# A nanobody against the helical face of an A/B barrel protein

An aspartate, held between two binder arginines in the starting model, marked this site on a stress-response A/B barrel domain-containing protein from Armatimonadota. Beside it ran a largely nonpolar helix ending near a lysine.

Target sequence: MFFHAVYFYPREDAQPGDAEALAEGCRTLASIPGLTFFSVGHAAGTPREVVDNSYAVALLTAFADTAGHDVYQDHPVHLAFIAANKHLWSRVQVYDSIVE

Starting nanobody (VHH): QVQLQESGGGLVQPGGSLRLSCAASGFTSSIAAMYWVRQAPGEGREWVSVISISGGSTYYADSVKGRFTIARDNVKNTLYLLMDSLKSDDTAVYYCAALERDRELDIYTDHWGQGTQVTVSS

Backbone model:
């Protein structure tokens, strides 16, 4: 299983509602074929210093293999999401892992 | 350098049709998609439709689905937006864009045209 975890960080000029708009945009990705897991969430706010609570939205997805992830990356729904929402984040942090 | 130039905007009556064109040049293998965005006066930008470069697959905003058609002529490197059944709330400046992807850094960069005005009024 290929796990694709994306954490979107807010802009310095972020407005009230921007994180919700980004999360709603992320939910449109659920229709892309080949997903074996899909979730959209926010930082839990747990207090330990090793926990990064500064991201706005977490998009957690999984695929059967790398090929499923490659289809997702080029899918027109994913490209539409990027086009419509990339103004809502300053950067992303991506962790791709193989889960056996 | 990516260059995009729109044409075909104008004044139409409600229920009318219009075809926008976007002549493109300077594309690299990093261009993942072309798309249309519109901006009505006093509002933010709204994406309208996208076509992927690699497969020609299309996707539409709900507000235009069934009325607008995106198409690309790969030989002429021209993007089209065929707009049917136009309504007053389709009035906007329409921009053609090309989405460039840096796969190594997962960074997306837009290349924009100048925009073309579409006005739907009776």
């Amino acid at each position: 299983m290929f796990f694709h975890a994306v954490y979107f960080y807010p802009r310095e000029d972020a407005q009230p509602g921007d994180a919700e708009a980004l999360a709603e945009g992320c939910r449109t990705l659920a229709s892309i074929p080949g997903l074996t897991f899909f979730s959209v969430g926010h930082a839990a706010g747990t207090p330990r210093e090793v926990v990064d609570n500064s991201y706005a939205v977490a998009l957690l997805t999984a695929f059967a293999d790398t090929a499923g992830h490659d289809v997702y990356q080029d899918h027109p729904v994913h490209l539409a999401f990027i086009a419509a929402n990339k103004h809502l984040w300053s950067r992303v942090q991506v962790y791709d892992s193989i889960v056996e | 350098q990516v260059q995009l130039q729109e044409s075909g905007g104008g004044l139409v009556q409600p229920g009318g049709s219009l075809r926008l064109s976007c002549a493109a040049s300077g594309f690299t293998s990093s261009i993942a998609a072309m798309y249309w965005v519109r901006q009505a006066p006093g509002e933010g930008r709204e994406w309208v439709s996208v076509i992927s470069i690699s497969g020609g697959s299309t996707y539409y905003a709900d507000s235009v689905k069934g009325r607008f058609t995106i198409a690309r002529d790969n030989v002429k490197n021209t993007l089209y937006l065929l707009m049917d059944s136009l309504k007053s709330d389709d009035t906007a400046v329409y921009y053609c864009a090309a989405l460039e992807r840096d796969r190594e850094l997962d960074i997306y960069t837009d290349h924009w045209g100048q925009g073309t005005q579409v006005t739907v009024s009776s």

All structures and outcomes here came from a computational model, so they are plausible predictions that no experiment has checked. Numbering is sequential along each chain and follows no antibody scheme.

The binder's CDR3 made salt bridges to that aspartate, target Asp74, and to target Lys86. Residues from all three CDRs and the framework covered the helix between them. Each variant was built on, and compared with, the best design so far, called the current lead.

## The helix face and its charged ends

Ala33Gln+Tyr59Ile+Leu99Gln changed one residue in each CDR. Ala33 had rested on target Leu79, Tyr59 on target Pro76 and Val77, and Leu99 on target Ile82 and Lys86. The variant ranked far worse than the start and could not be placed reliably. Polar glutamines probably suited this nonpolar surface poorly, though no single change could be blamed.

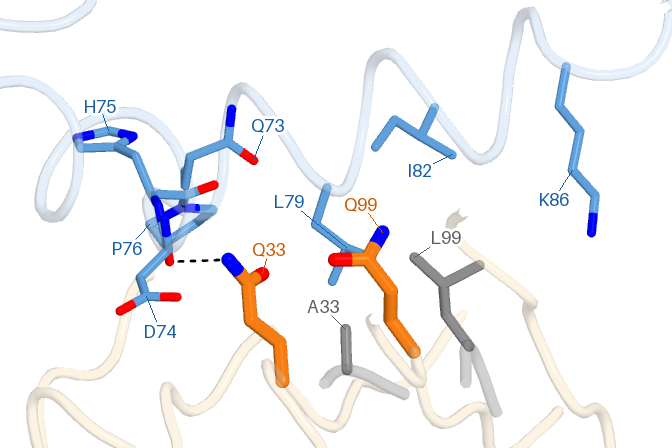
Leu99Gln and Ala33Gln, with old side chains gray, new ones orange, and target residues, including Leu79, Ile82 and Lys86, blue. Only one of the repeated predictions is pictured each time, with dashes for its possible hydrogen bonds; the text follows the consensus of the predictions, so the two can differ.

Ser54Arg lengthened a CDR2 residue that had only grazed target Asp74. Predicted binding was about the same, and the start remained the current lead. The arginine formed a salt bridge with Asp74, and binder Tyr108 gained contact with target Lys86. Perhaps the cost of immobilizing and desolvating a long side chain offset the attraction.

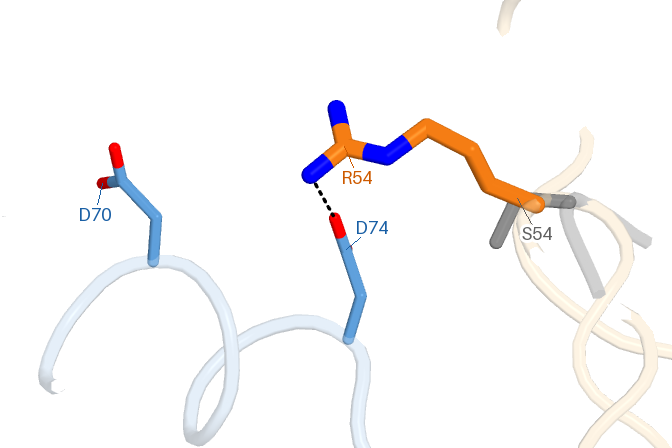
Ser54Arg beside target Asp70 and Asp74.

Leu99Thr+Arg101Tyr+Tyr108Leu altered CDR3. Leu99 and Tyr108 had both lain against target Ile82, while Arg101 had paired with target Asp74 and hydrogen-bonded to the target's Gln73 backbone. This variant was predicted to bind far more weakly. No dependable pose emerged, possibly because a charge pair and nonpolar bulk were removed together.

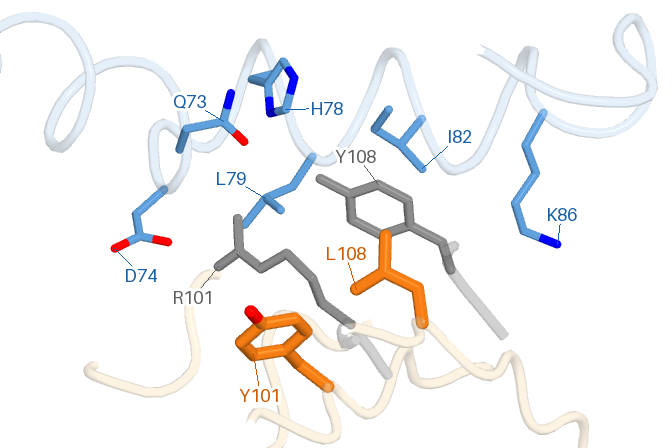
Tyr108Leu and Arg101Tyr laid onto the earlier pose, near target Gln73, Asp74 and Ile82.

In Ser57Glu+Tyr108Pro+Asp110Ser, the old residues had contacted target Pro76, Ile82 and Lys86, respectively. The combination ranked worse, and its placement was uncertain. Proline may have distorted CDR3, but the other changes could also have contributed.

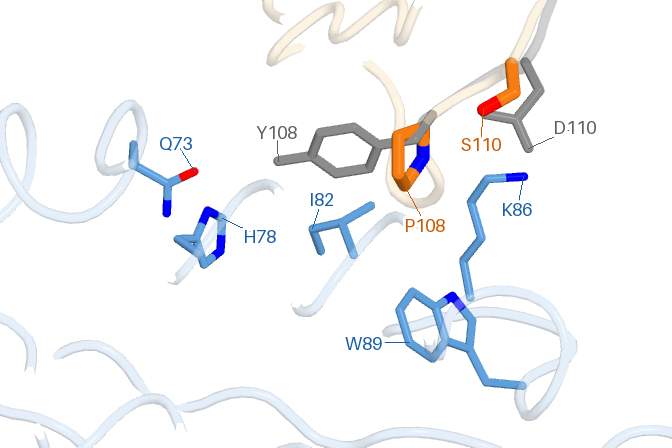
Tyr108Pro and Asp110Ser laid onto the earlier pose, near target Ile82 and Lys86.

Asp110Trp alone replaced the salt-bridge partner of target Lys86. Predicted binding was weaker, with no trustworthy pose. Either the missing negative charge or the bulky indole could have been responsible.

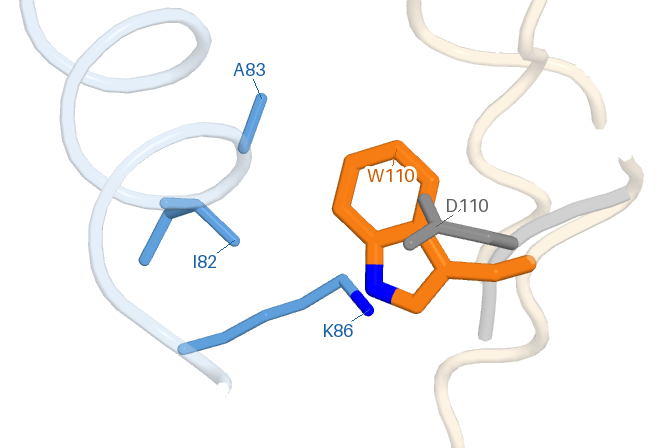
Asp110Trp laid onto the earlier pose, near target Ile82, Ala83 and Lys86.

## The loops around target Asp74

Ala33Gly+Ser54Arg+Gly55Asp involved the alanine on target Leu79, the serine near target Asp74, and a glycine without a steady partner. It ranked better and became the current lead, carrying all three changes forward.

Arg54 lay against target Asp74, formed a salt bridge with it, and hydrogen-bonded to the target's Asp70 backbone. Binder Ser52 gained a hydrogen bond to the Asp74 backbone. Gly33 hardly reached Leu79, Asp55 made no lasting contact, and binder Trp47 lost target Ala84. Since Ser54Arg alone had been neutral, one or both accompanying changes probably mattered, perhaps by letting CDR2 settle differently.

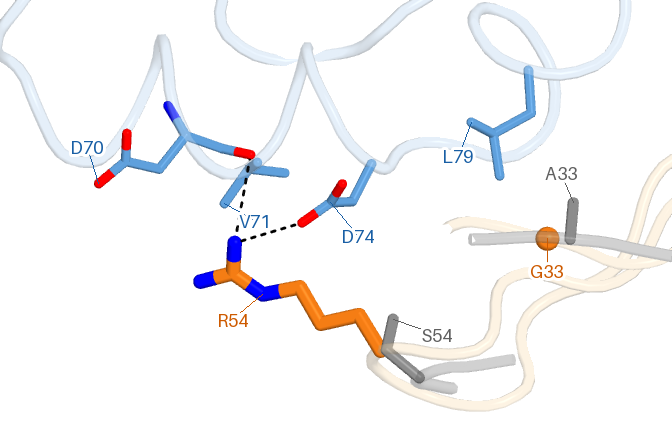
Ser54Arg and Ala33Gly with target Asp70, Asp74 and Leu79.

Arg54Ser+Ser57Ala+Arg103Pro replaced two arginines paired with target Asp74 and the serine on target Pro76. It was predicted to bind more weakly than the current lead. Ala57 kept the proline contact, but Ser54 only brushed Asp74 and Pro103 had no stable partner, suggesting that the lost salt bridges were the cost.

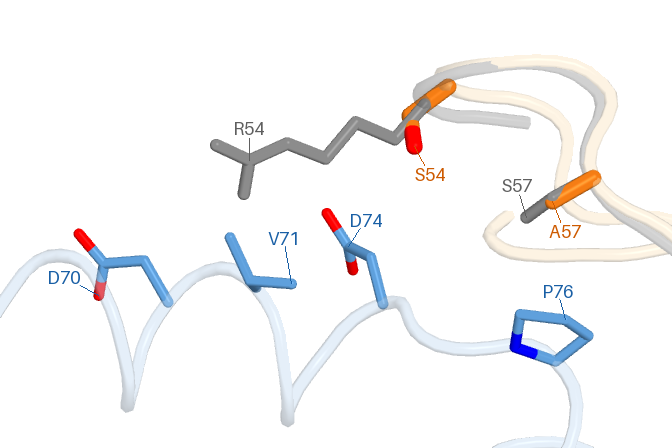
Arg54Ser and Ser57Ala near target Asp74 and Pro76.

Arg54Lys+Arg101His+Arg103Pro exchanged the binder's arginines around target Asp74. The variant ranked worse. Lys54 kept a salt bridge but not the bond to target Asp70, His101 scarcely met target Gln73, Pro103 was disengaged, and binder Ser52 lost its hydrogen bond. One lysine apparently could not sustain the network.

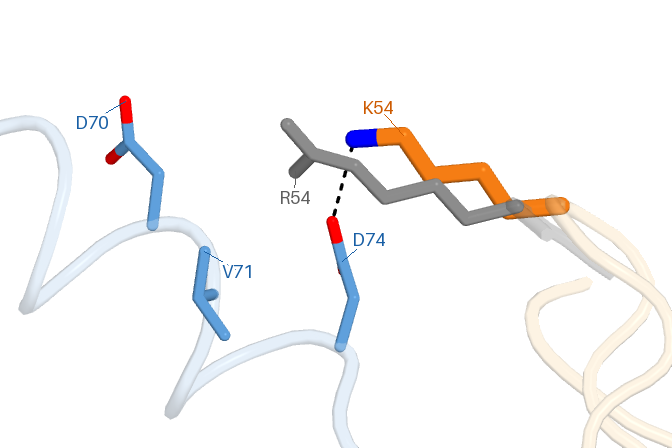
Arg54Lys beside target Asp70, Val71 and Asp74.

Of the residues changed in Ser52Tyr+Ile53Ala+Glu104Val, only Ser52 had held a steady contact, its hydrogen bond to the target's Asp74 backbone. Predicted binding was far weaker, and the binder found no convincing position. The tyrosine ring may have been too large for the serine's space.

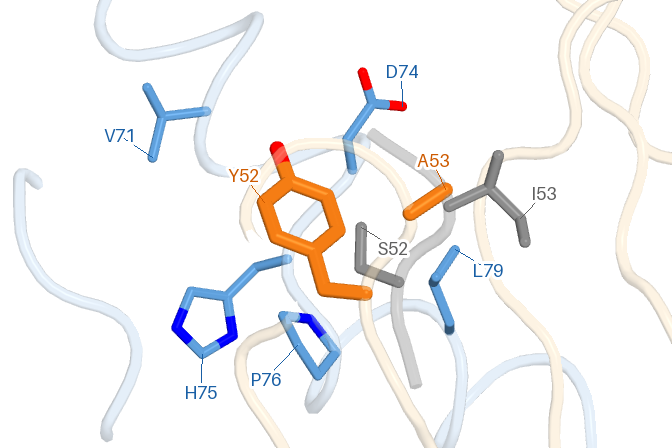
Ser52Tyr and Ile53Ala near target Asp74, His75 and Pro76.

Ser52Lys changed that same hydrogen-bonding serine by itself. It ranked far worse, with no reliable pose. Even beside an acidic target residue, positive charge did not help here, probably because so close an approach to the backbone left little room.

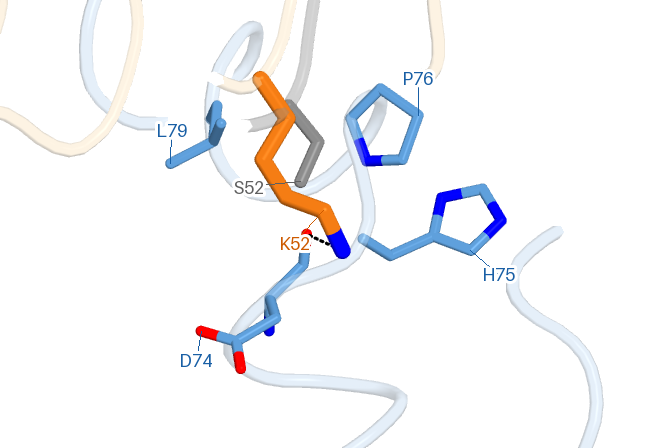
Ser52Lys near target Asp74, His75, Pro76 and Leu79.

Arg101Thr shortened a residue that, in the current lead, bridged to target Asp74 and both packed against and hydrogen-bonded to target Gln73. The variant was predicted to bind more weakly. Threonine made no persistent contact, presumably lacking the reach, and binder Leu99 lost its contact with target Leu79.

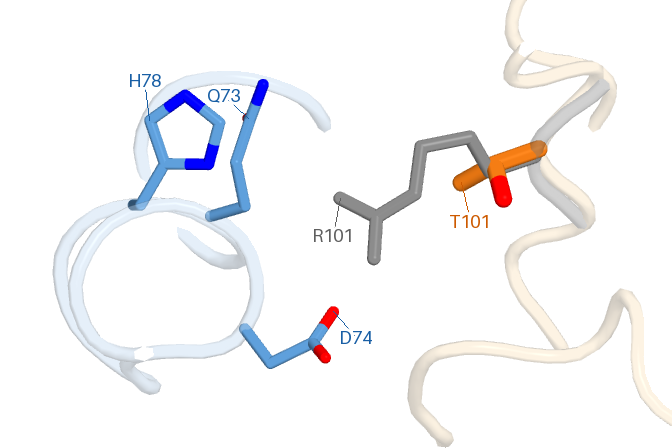
Arg101Thr with target Gln73, Asp74 and His78.

Ser52Trp+Ser57Arg+Thr109Leu replaced the serines at the target's Asp74 backbone and Pro76, along with a threonine that had no regular contact. It ranked far worse and gave no credible pose. Crowding in CDR2 was a likely cause, although these changes were not separated.

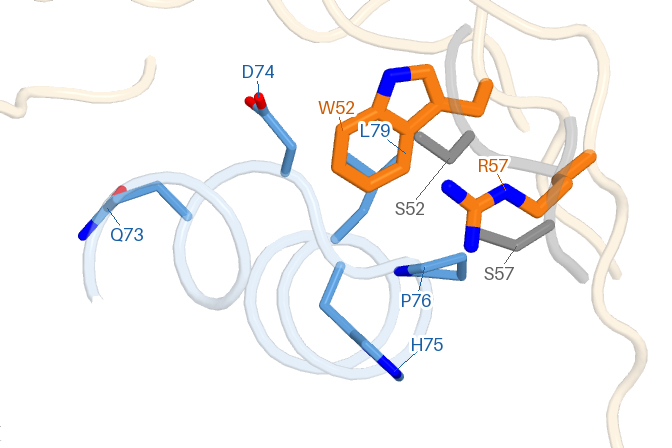
Ser52Trp and Ser57Arg near target Asp74 and Pro76.

Ser52Gly removed the side chain that bonded to the target's Asp74 backbone. Predicted binding was weaker. Gly52 only skimmed target Pro76, and the pose shifted: binder Arg54 left target Asp70 and Asp74, while framework Arg45 and Trp47 met target His87 and Thr28, respectively. Small size therefore seemed insufficient, and the serine hydroxyl probably helped fix the binder's orientation.

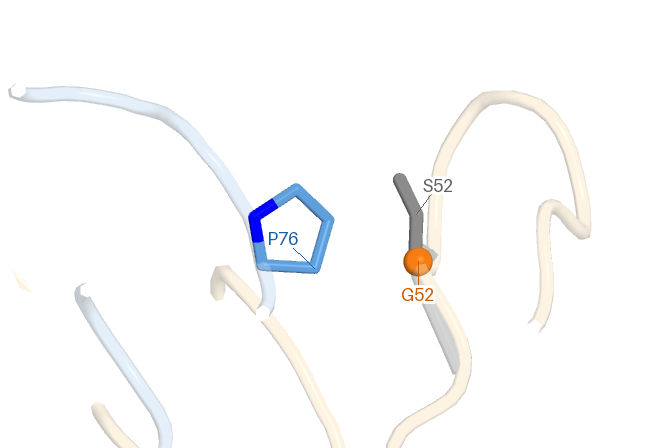
Ser52Gly near target Pro76, with the old binder laid onto the new pose.

Arg54Tyr put an aromatic ring in place of the arginine engaging target Asp70 and Asp74. This ranked worse. Tyrosine found no steady partner, suggesting that the positive charge was useful in this lead, although it had added little to the start.

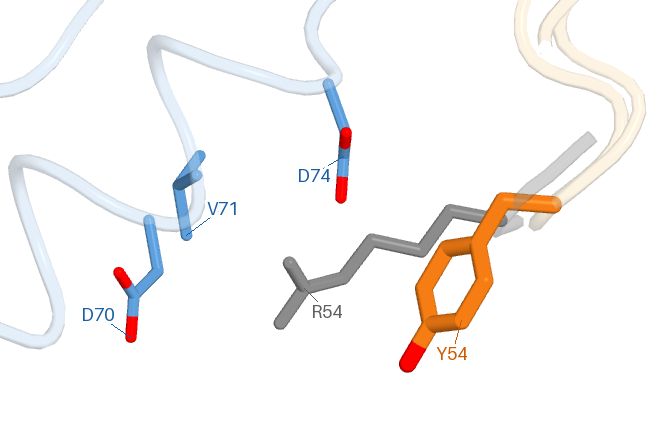
Arg54Tyr beside target Asp70, Val71 and Asp74.

Arg101Gln placed a neutral amide where arginine had held target Gln73 and Asp74. Weaker binding was predicted. Glutamine made only glancing contact with Gln73, and binder Leu99 again lost target Leu79. As with threonine, polarity apparently could not substitute for arginine's length and charge.

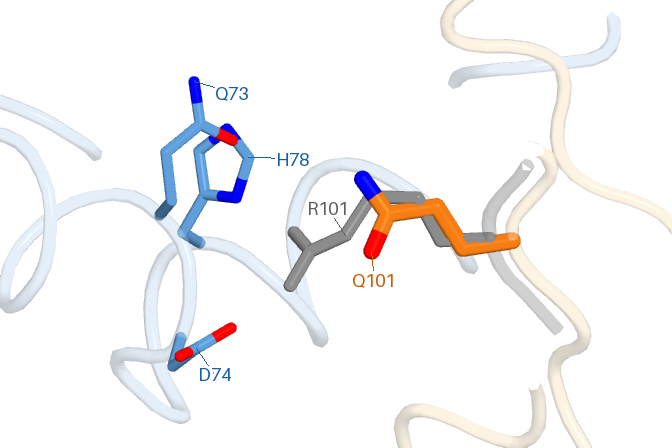
Arg101Gln with target Gln73, Asp74 and His78.

## CDR2 over target Pro76

Tyr59Phe removed the hydroxyl from a ring lying on target Pro76, Val77 and Ala80. The ranking was essentially unchanged, and the change was not kept. Phenylalanine made the same contacts, so the ring probably did the work.

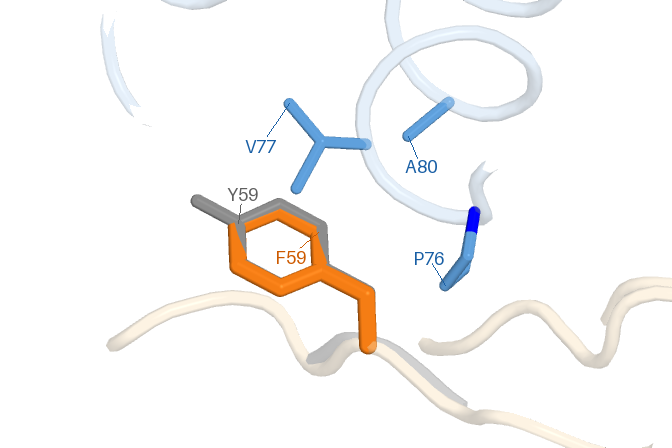
Tyr59Phe against target Pro76, Val77 and Ala80.

Ser57Gly removed a small side chain resting on target Pro76. This variant was predicted to bind more tightly and became the current lead. Gly57 hardly touched the proline, but binder Ser52 now packed against it, while binder Arg54 lost its bond to target Asp70. These contacts did not clearly explain the gain; glycine may have allowed a more relaxed loop.

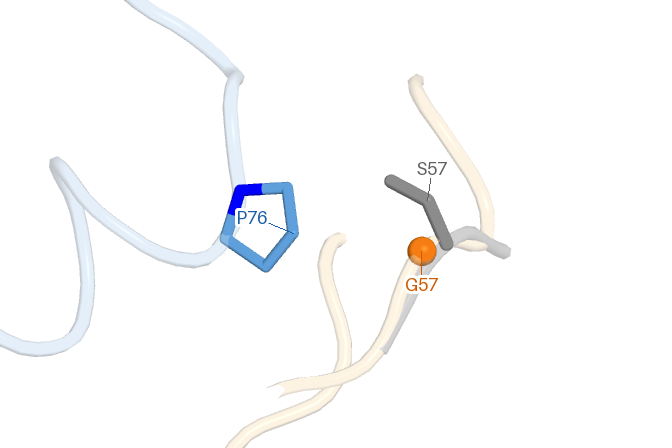
Ser57Gly beside target Pro76.

Ser52Trp+Gly57Ala+Asp106Gly changed the serine now touching target Asp74 and Pro76, the new glycine, and an aspartate that just brushed target Gln73 and Val94. It ranked far worse, without a dependable pose. The result fitted the earlier signs of crowding at binder position 52, though tryptophan was never tested alone.

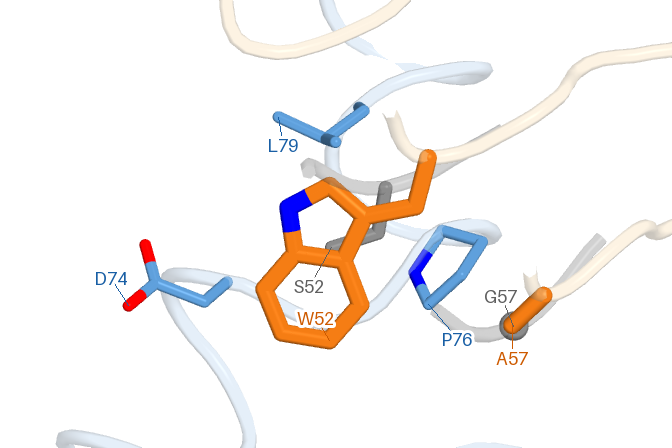
Ser52Trp and Gly57Ala near target Asp74, Pro76 and Leu79.

## The whole interface

The best design overall was Ala33Gly+Ser54Arg+Gly55Asp+Ser57Gly. It ranked far better than the start, and its interface was predicted with moderate confidence.

Final sequence: QVQLQESGGGLVQPGGSLRLSCAASGFTSSIAGMYWVRQAPGEGREWVSVISIRDGGTYYADSVKGRFTIARDNVKNTLYLLMDSLKSDDTAVYYCAALERDRELDIYTDHWGQGTQVTVSS

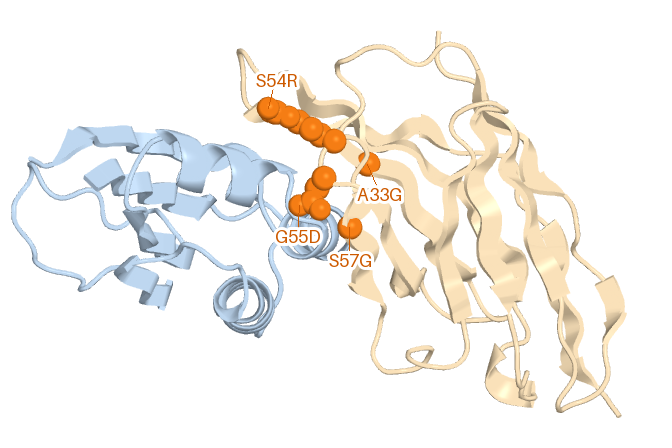
The final complex, with the target pale blue, the binder pale orange, and side chains that differ from the start as orange spheres.

Around target Asp74, the predictions favored long, positive side chains: arginine at binder position 101, which also held target Gln73, and, in the improved background, arginine at 54. They favored serine at binder position 52, bonded to the target backbone, and glycine at 57 beside target Pro76.

Along the helix, either tyrosine or phenylalanine served at binder position 59. Binder Tyr35, Trp47, Val50, Leu99 and Tyr108 supplied further packing, though the first three were never varied and the others only in combinations. At the far end, aspartate at binder position 110 suited target Lys86 better than tryptophan did.

The predictions argued against removing the charged partners of target Asp74 and Lys86 and, less certainly, against polar side chains on the nonpolar face. Most consistently, they disfavored a large side chain at binder position 52.